The target is an endonuclease from Methylorubrum.

Target sequence: MICAVYLLAHKRDGTLYLGVTKDLSRRIWEHKTKAAPGFSARYAVDRLVWYEVYDRIDEAIAPEKALKKWRRAWKVALIEAMNPDWSDLYERLNA

Starting nanobody (both chains are numbered sequentially, without an antibody scheme): EVQLQASGGGLVQAGGSLRLSCAASGRPLIAYSTAWFRQAPGKEREFVTAITPIGGRTSYTDSVKGRFTISRDNAKNTVYLEMNSLKPEDTAVYYCATPREYVPSGRILESNFAYWGQGTQVTVSS

Predicted structure:
């Protein structure tokens, strides 16, 4: 299981969703199959465009709170530093 | 296109304080690690401190812990180094740097840094 803070988008430079989870692969699967009710299901935001791994979930709390307060432009800069093509990173989790 | 401008150096008596600034253009420092290095006359350039993008984690070489503080102002795209309790051994040219590509949090290697500011001289008199 992978603890992570993550960002979803519906497309390049599109609507963003911020989340934190103890099990990244399972959580992204829930978003893609709409098993996770709420904003991501409502707006079809299910492309994994960025994530950062943590050893324990409690280590992810402060980073998630900080990222929640970031301006959109700063989140976009973070995504493009890691993933300039806005590729869906989900398949790479299972390699 | 990535440009870093280090400033704030000067002459100060031992025990004094200085604040260095590293302003960036062409790159949002919020998305990359930023580090300070220093080079004293006749010595190899050495790591001083770094700050990571998310979480704002900081690291310091042992000789400056408790005396130096790195911080970041994201709105100004600027990283600062507050230096307190300065010693003659801190005399050096100080450089700020950022890596060519995204560097995972908690992993700071000098070889990853590609963009370097002009140095700023810090001189601490006894």
């Amino acid at each position: 299981m992978i603890c992570a803070v993550y960002l979803l988008a519906h497309k390049r430079d599109g609507t963003l969703y911020l989340g934190v989870t103890k099990d990244l692969s399972r959580r992204i699967w829930e978003h893609k199959t709409k098993a996770a009710p709420g904003f991501s299901a409502r707006y079809a935001v299910d492309r994994l465009v960025w994530y950062e791994v943590y050893d324990r979930i409690d280590e992810a709390i402060a980073p998630e709170k900080a990222l929640k307060k970031w301006r959109r432009a700063w989140k976009v800069a973070l995504i493009e530093a890691m993933n300039p093509d806005w590729s869906d990173l989900y398949e790479r989790l299972n390699a | 296109e990535v440009q870093l401008q280090a400033s704030g150096g000067g002459l100060v008596q031992a025990g004094g304080s200085l604040r260095l600034s590293c302003a960036a253009s062409g790159r949002p420092l919020i998305a990359y690690s930023t580090a300070w290095f220093r080079q004293a006359p006749g010595k190899e350039r050495e790591f001083v401190t770094a700050i990571t993008p998310i979480g704002g984690r900081t690291s310091y070489t042992d000789s400056v812990k408790g005396r130096f503080t790195i911080s970041r102002d994201n709105a100004k795209n600027t990283v600062y180094l507050e230096m307190n309790s300065l010693k003659p051994e801190d005399t050096a040219v100080y450089y700020c740097a950022t890596p060519r590509e995204y560097v995972p949090s908690g992993r700071i290697l000098e070889s990853n840094f590609a963009y370097w500011g002009q140095g700023t001289q810090v001189t601490v008199s006894s």

None of these binders has been made or assayed, so every structure and binding effect is a prediction.

## Round 1

Y32→W + Y102→R renders the binder less potent in predicted binding. In the starting design, Y32 in CDR1 rests on target A81, while Y102 in CDR3 lies against target A81 and M82 and hydrogen-bonds to E52. The variant has no reliable docked structure. Extra bulk at 32 or a charge beside that nonpolar patch could be responsible, and the starting design remains the current lead.

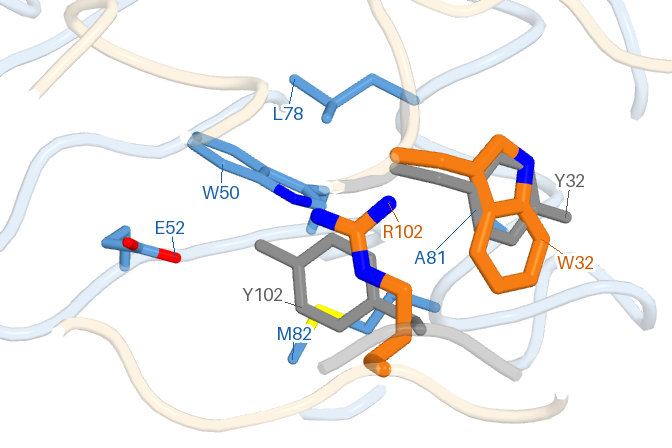
Y32→W + Y102→R laid onto the earlier pose near target E52, A81 and M82, with old side chains gray, new ones orange and target residues blue. In every panel, a dashed line is a polar contact in that particular model; the discussion ignores those that don't recur across predictions.

## Round 2

Relative to the current lead, Y32→F + I54→K weakens the predicted association. Binder I54, in CDR2, sits against target W50, P63 and L67, an unwelcoming place for a charged lysine. That is a plausible cause, but Y32 also loses its hydroxyl, and the model cannot place the variant with confidence.

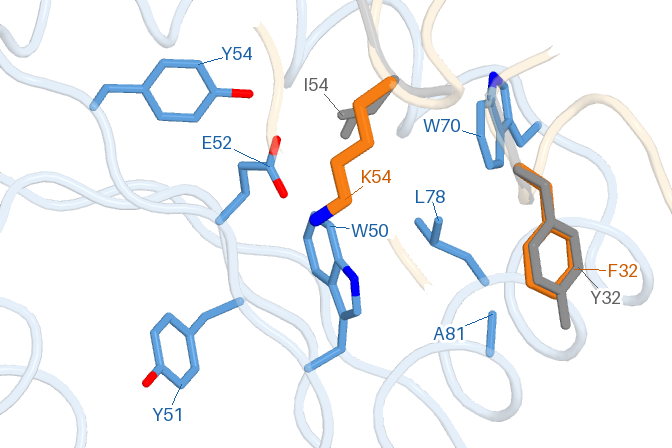
Y32→F + I54→K laid onto the earlier pose near target W50, W70, L78 and A81.

## Round 3

The predicted consequence of G55→N for complex formation is a loss. This CDR2 glycine only grazes target P63, and with asparagine the binding mode becomes uncertain. A polar amide may be a poor partner for the proline ring.

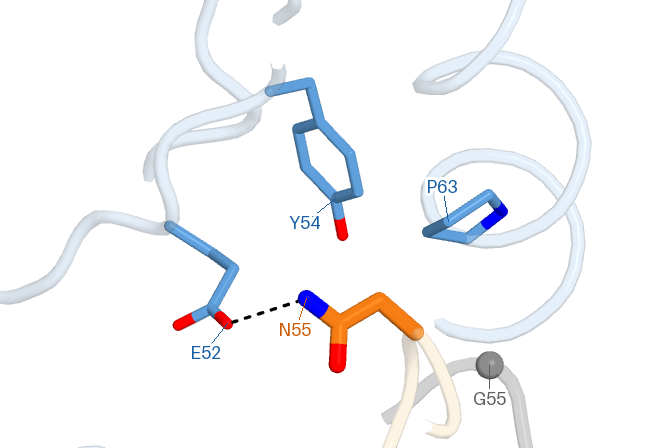
G55→N near target E52, Y54 and P63.

## Round 4

Introducing A31→V + G55→V is expected to raise binding greatly. In CDR1, A31 touches only target L78, whereas valine also reaches W70 and A77. At binder position 55, valine turns a glancing contact into packing against helical target residues A62 and P63. Binder Y102 meanwhile trades target M82 for L78.

Both valines seem to fill nonpolar space that smaller residues leave empty, though their contributions cannot be separated. The pair is carried forward as the current lead.

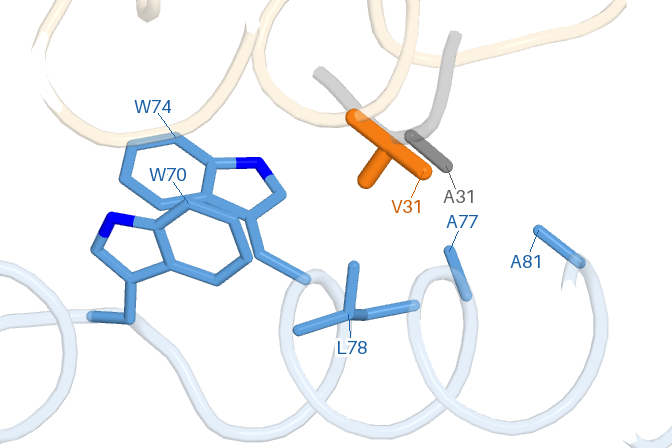
A31→V among target W70, A77 and L78.

## Round 5

V31→T + Y32→F makes the binder much less potent in the model, and no trustworthy pose emerges. Threonine has nearly valine's shape but would bring a hydroxyl to target W70, A77 and L78, where burying it is probably costly. Y32→F, beside target A81, is again part of a losing pair and may share the blame.

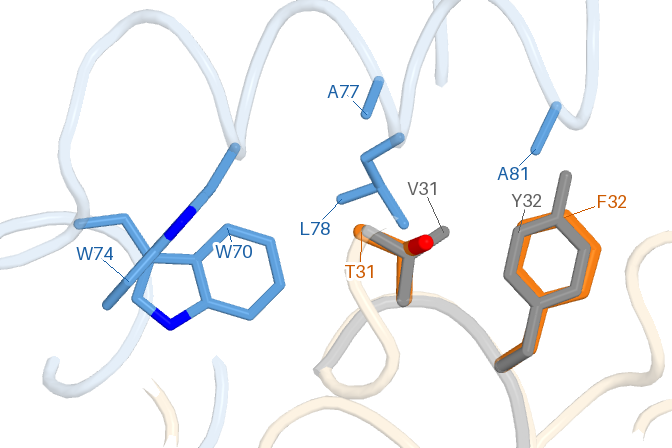
V31→T + Y32→F near target W70, A77, L78 and A81.

## Round 6

Compared with the current lead, I30→R weakens the computed association. Binder I30, in CDR1, lies against target W70 and W74, and arginine keeps both partners. Elsewhere, binder P28 leaves target A77, framework N74 leaves target W74, and binder S105 loses a hydrogen bond to target E52.

New contacts from binder I54, R57 and Y102, to target L78, Y54 and M82 respectively, do not compensate. The long, charged side chain may shift how the whole binder sits.

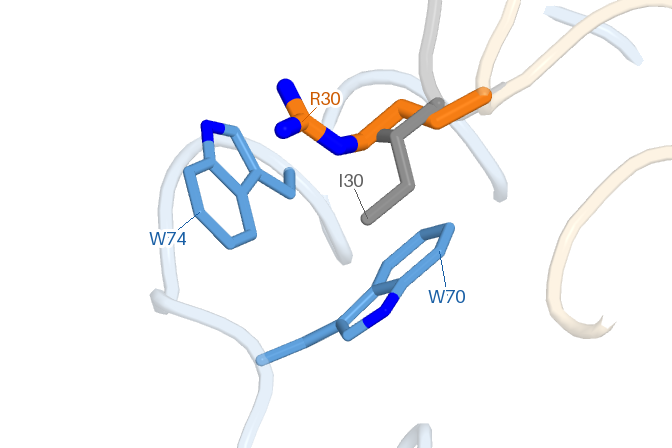
I30→R beside target W70 and W74.

## Round 7

For I30→S + P53→A, the modelled result is a large loss in complex formation, with no dependable binding geometry. Serine offers little surface to cover target W70 and W74. Binder P53 has no consistent target contact, but it may stiffen CDR2 just ahead of I54, so either replacement could matter.

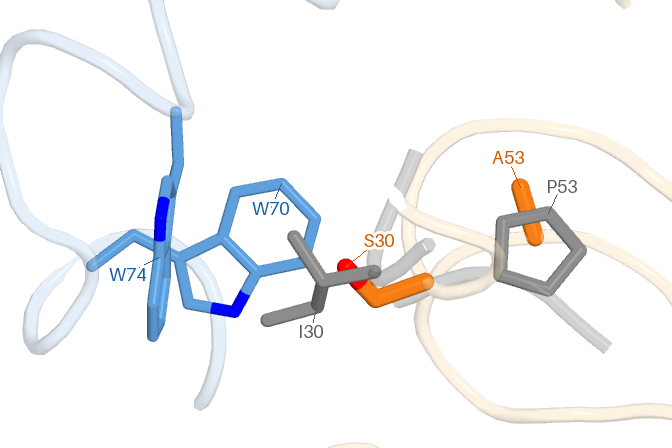
I30→S + P53→A, with target W70 and W74 drawn.

## Round 8

Introducing I30→L + V31→T is predicted to lower binding sharply, and the docking is unresolved. Leucine stays hydrophobic but would present a different shape to target W70 and W74. V31→T now appears in a second heavy loss, which supports the idea that its hydroxyl is unwelcome near target L78, although neither round isolates it.

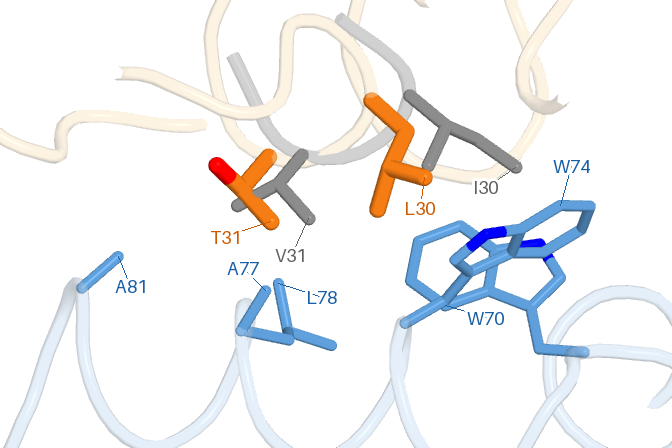
I30→L + V31→T near target W70, W74, A77 and L78.

## Round 9

V55→L + S105→L renders the binder far less potent by prediction, leaving its placement in doubt. S105, in CDR3, hydrogen-bonds to the target strand residue E52 through both backbone and side chain, and leucine cannot supply the side-chain bond. At binder position 55, leucine may also be too long for the space against target A62 and P63.

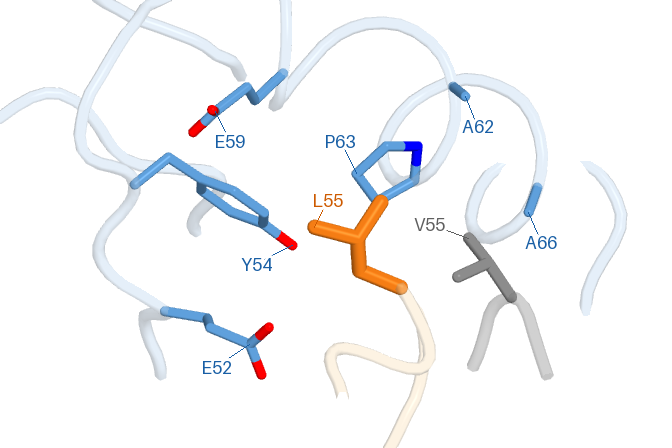
V55→L near target A62, P63 and A66.

## Round 10

Relative to the current lead, Y32→H + P104→L greatly weakens the predicted association. Histidine still rests on target A81. Binder P104, in CDR3, only skims target E52, and leucine does little more with E52 and Y51. Binder I54 and Y102 even add contacts with target L78 and M82, so the contacts do not explain the drop. Losing proline's restraint on the loop is one possibility.

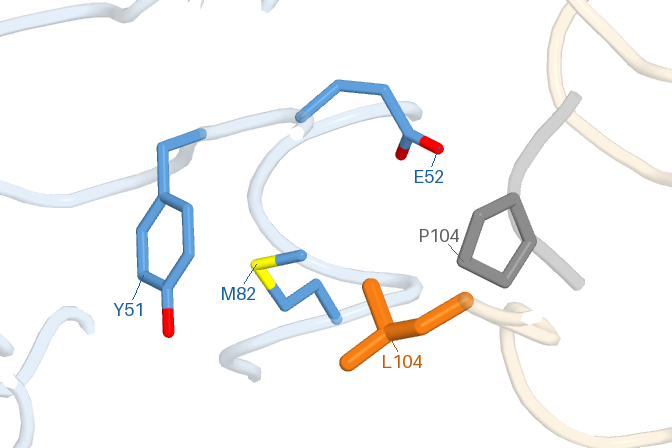
P104→L near target Y51, E52 and M82.

## Round 11

The expected effect of P28→T + A114→G on complex formation is a gain. In CDR1, threonine touches target A77 just as proline does, and CDR3 position 114 makes no steady contact in either form. The visible change is at binder Y102, which adds a hydrogen bond to target W50 and regains M82.

Both replacements loosen the backbone, which might let the loops settle better, but neither can be credited alone. This variant becomes the current lead.

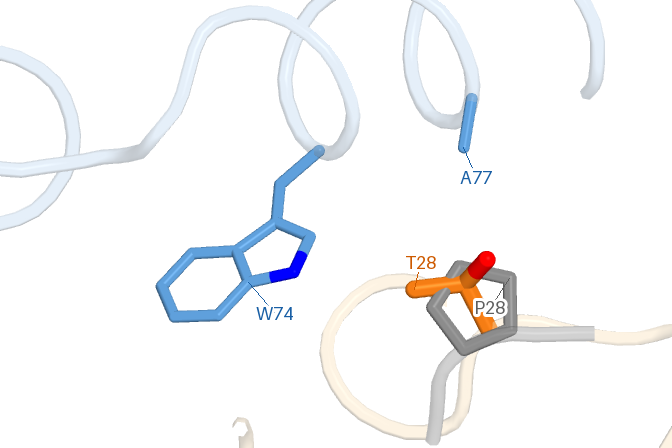
P28→T near target W74 and A77.

## Round 12

Introducing I54→L + S105→E is expected to lower binding. Leucine keeps isoleucine's contacts with target W50, L67 and W70 but loses P63. Glutamate keeps the backbone hydrogen bond to target E52, gives up serine's side-chain bond, and puts a negative charge beside another. Either change could account for the decline.

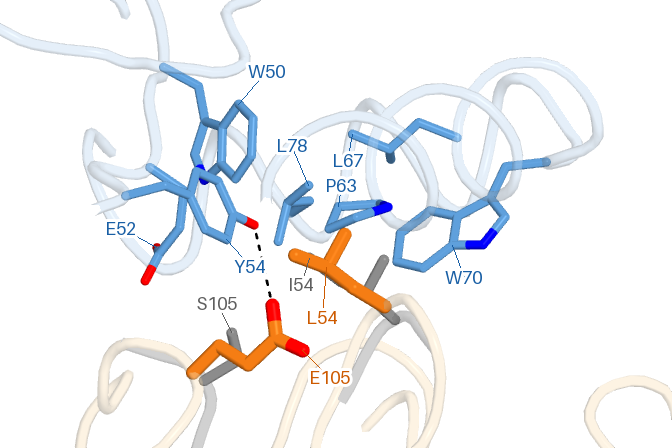
I54→L + S105→E near target W50, E52, P63, L67 and W70.

## Round 13

Y32→N leaves the binder less potent in the prediction. The tyrosine ring rests on target A81, while the shorter asparagine finds no lasting partner. CDR1 rearranges its contacts: binder V31 picks up target A81, and binder R27 takes over target A77 from T28. As a lone replacement, this suggests that tyrosine's reach helps hold the loop against the helix.

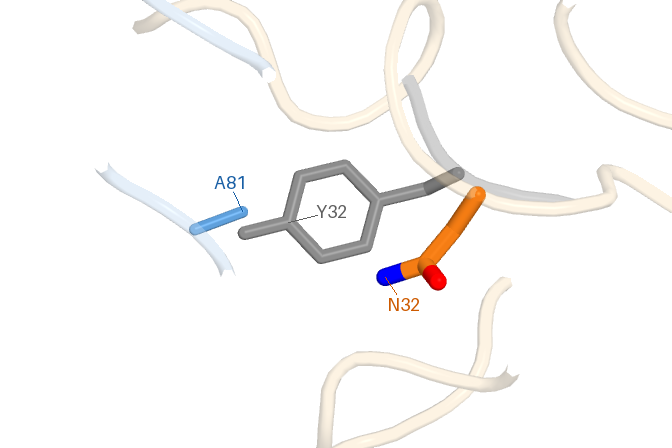
Y32→N near target A81.

## Round 14

Against the current lead, G106→N strengthens the computed association. This CDR3 glycine has no regular target contact, whereas asparagine hydrogen-bonds to the backbone of target V53. Binder P104 now packs against target E52, although binder Y102 loses its hydrogen bond to that residue.

An exposed strand backbone is a natural partner for an amide, and the new bond probably helps anchor CDR3. The replacement is carried into the current lead.

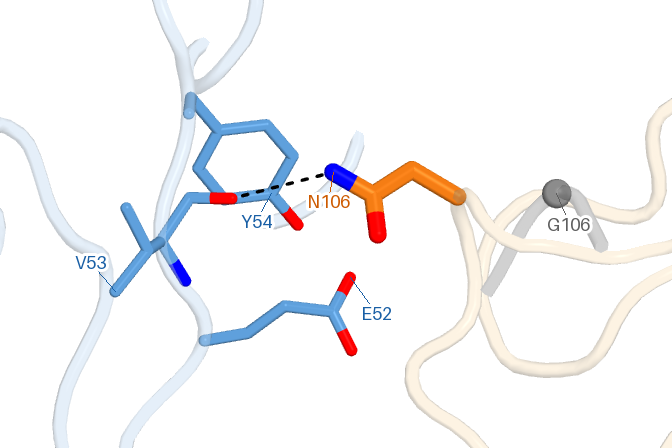
G106→N beside target E52, V53 and Y54.

## Round 15

The predicted consequence of P104→H + S105→N is a loss in complex formation. Histidine swaps proline's packing on target E52 for a hydrogen bond, and binder Y102 recovers its own bond to E52. Asparagine at 105 keeps the backbone bond, but its side chain only presses against E52, and binder N106 lets go of target V53. The new bonds apparently do not repay the loss of those from serine's hydroxyl and N106.

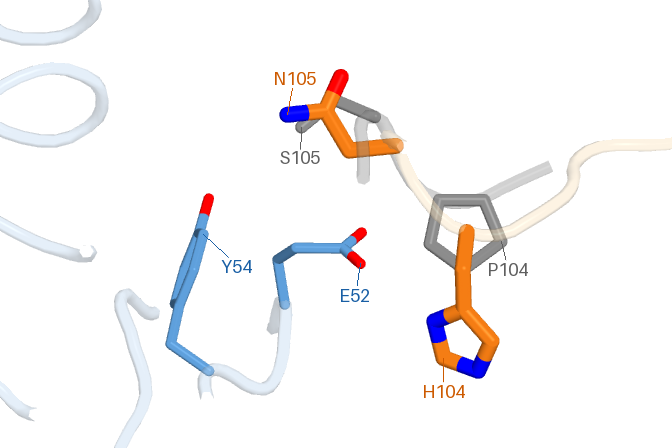
P104→H + S105→N near target E52 and Y54.

## Round 16

Introducing V31→M + I54→D is predicted to lower binding severely, and the complex cannot be modelled with confidence. Aspartate would put a charge where binder I54 meets target W50, P63, L67, W70 and L78, probably at a high cost in lost hydration. Methionine may also overfill valine's place against target W70, A77 and L78.

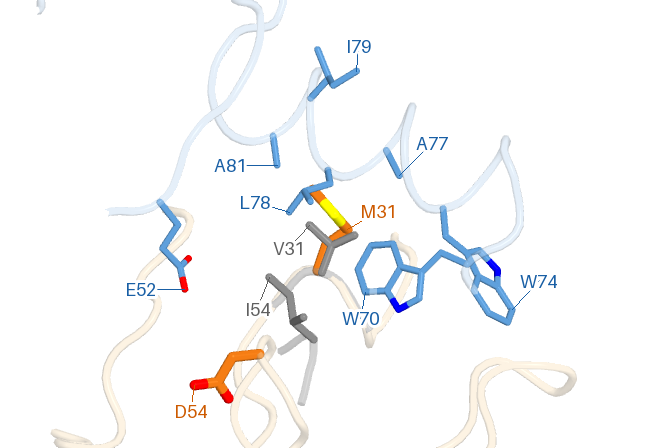
V31→M + I54→D laid onto the earlier pose near target E52, W70, A77 and L78.

## Round 17

I54→Y + P104→T renders the binder much less potent in modelled binding. Tyrosine keeps target W50, L67, W70 and L78, loses P63, and both touches and hydrogen-bonds to E52. Threonine packs on target E52 as proline does, and binder Y102 regains its bond there.

These contacts hardly explain so large a loss. The ring may fit the hydrophobic site poorly, or CDR3 may need its proline.

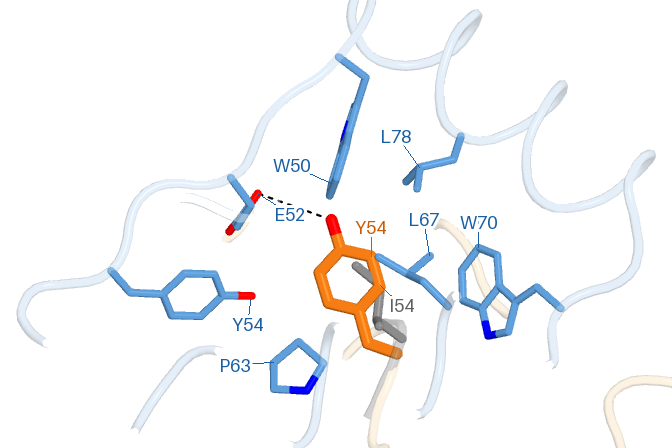
I54→Y among target W50, E52, P63, L67, W70 and L78.

## What the predictions favor

The best design is the round 14 variant, carrying P28→T + A31→V + G55→V + G106→N + A114→G. It is predicted to bind far better than the starting design, with moderate confidence in its interface.

Final sequence: EVQLQASGGGLVQAGGSLRLSCAASGRTLIVYSTAWFRQAPGKEREFVTAITPIVGRTSYTDSVKGRFTISRDNAKNTVYLEMNSLKPEDTAVYYCATPREYVPSNRILESNFGYWGQGTQVTVSS

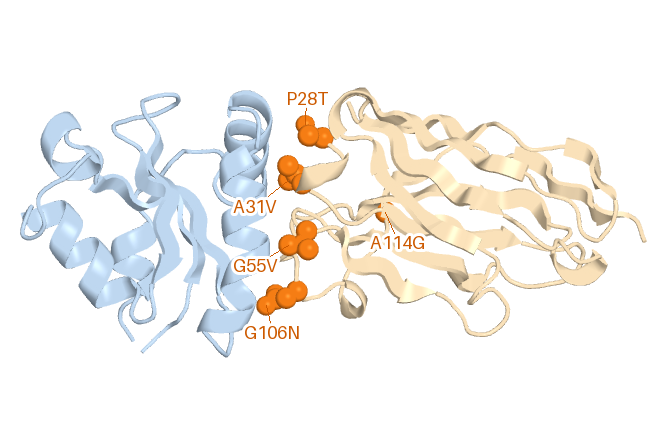
The whole final complex, with the target pale blue, the binder pale orange and side chains that differ from the start as orange spheres.

The predictions favor compact, branched hydrophobic side chains on the target's nonpolar surface. Binder I30 covers target W70 and W74, V31 fits against W70, A77 and L78, I54 fills the site around W50, P63, L67, W70 and L78, and V55 meets A62 and P63. Tyrosines at binder positions 32 and 102 cover target A81, with Y102 also reaching M82 and hydrogen-bonding to W50.

Along the target's strand, they favor small, neutral hydrogen-bonding residues: binder S105 for target E52 and binder N106 for the V53 backbone, with proline retained at 104.

They disfavor charged or polar side chains at binder positions 30, 31, 54 and 55, and even other hydrophobic shapes there appear only in losing variants. The same holds for every replacement of Y32, P104 or S105. Most of this evidence comes from paired replacements, so the individual preferences remain inferences.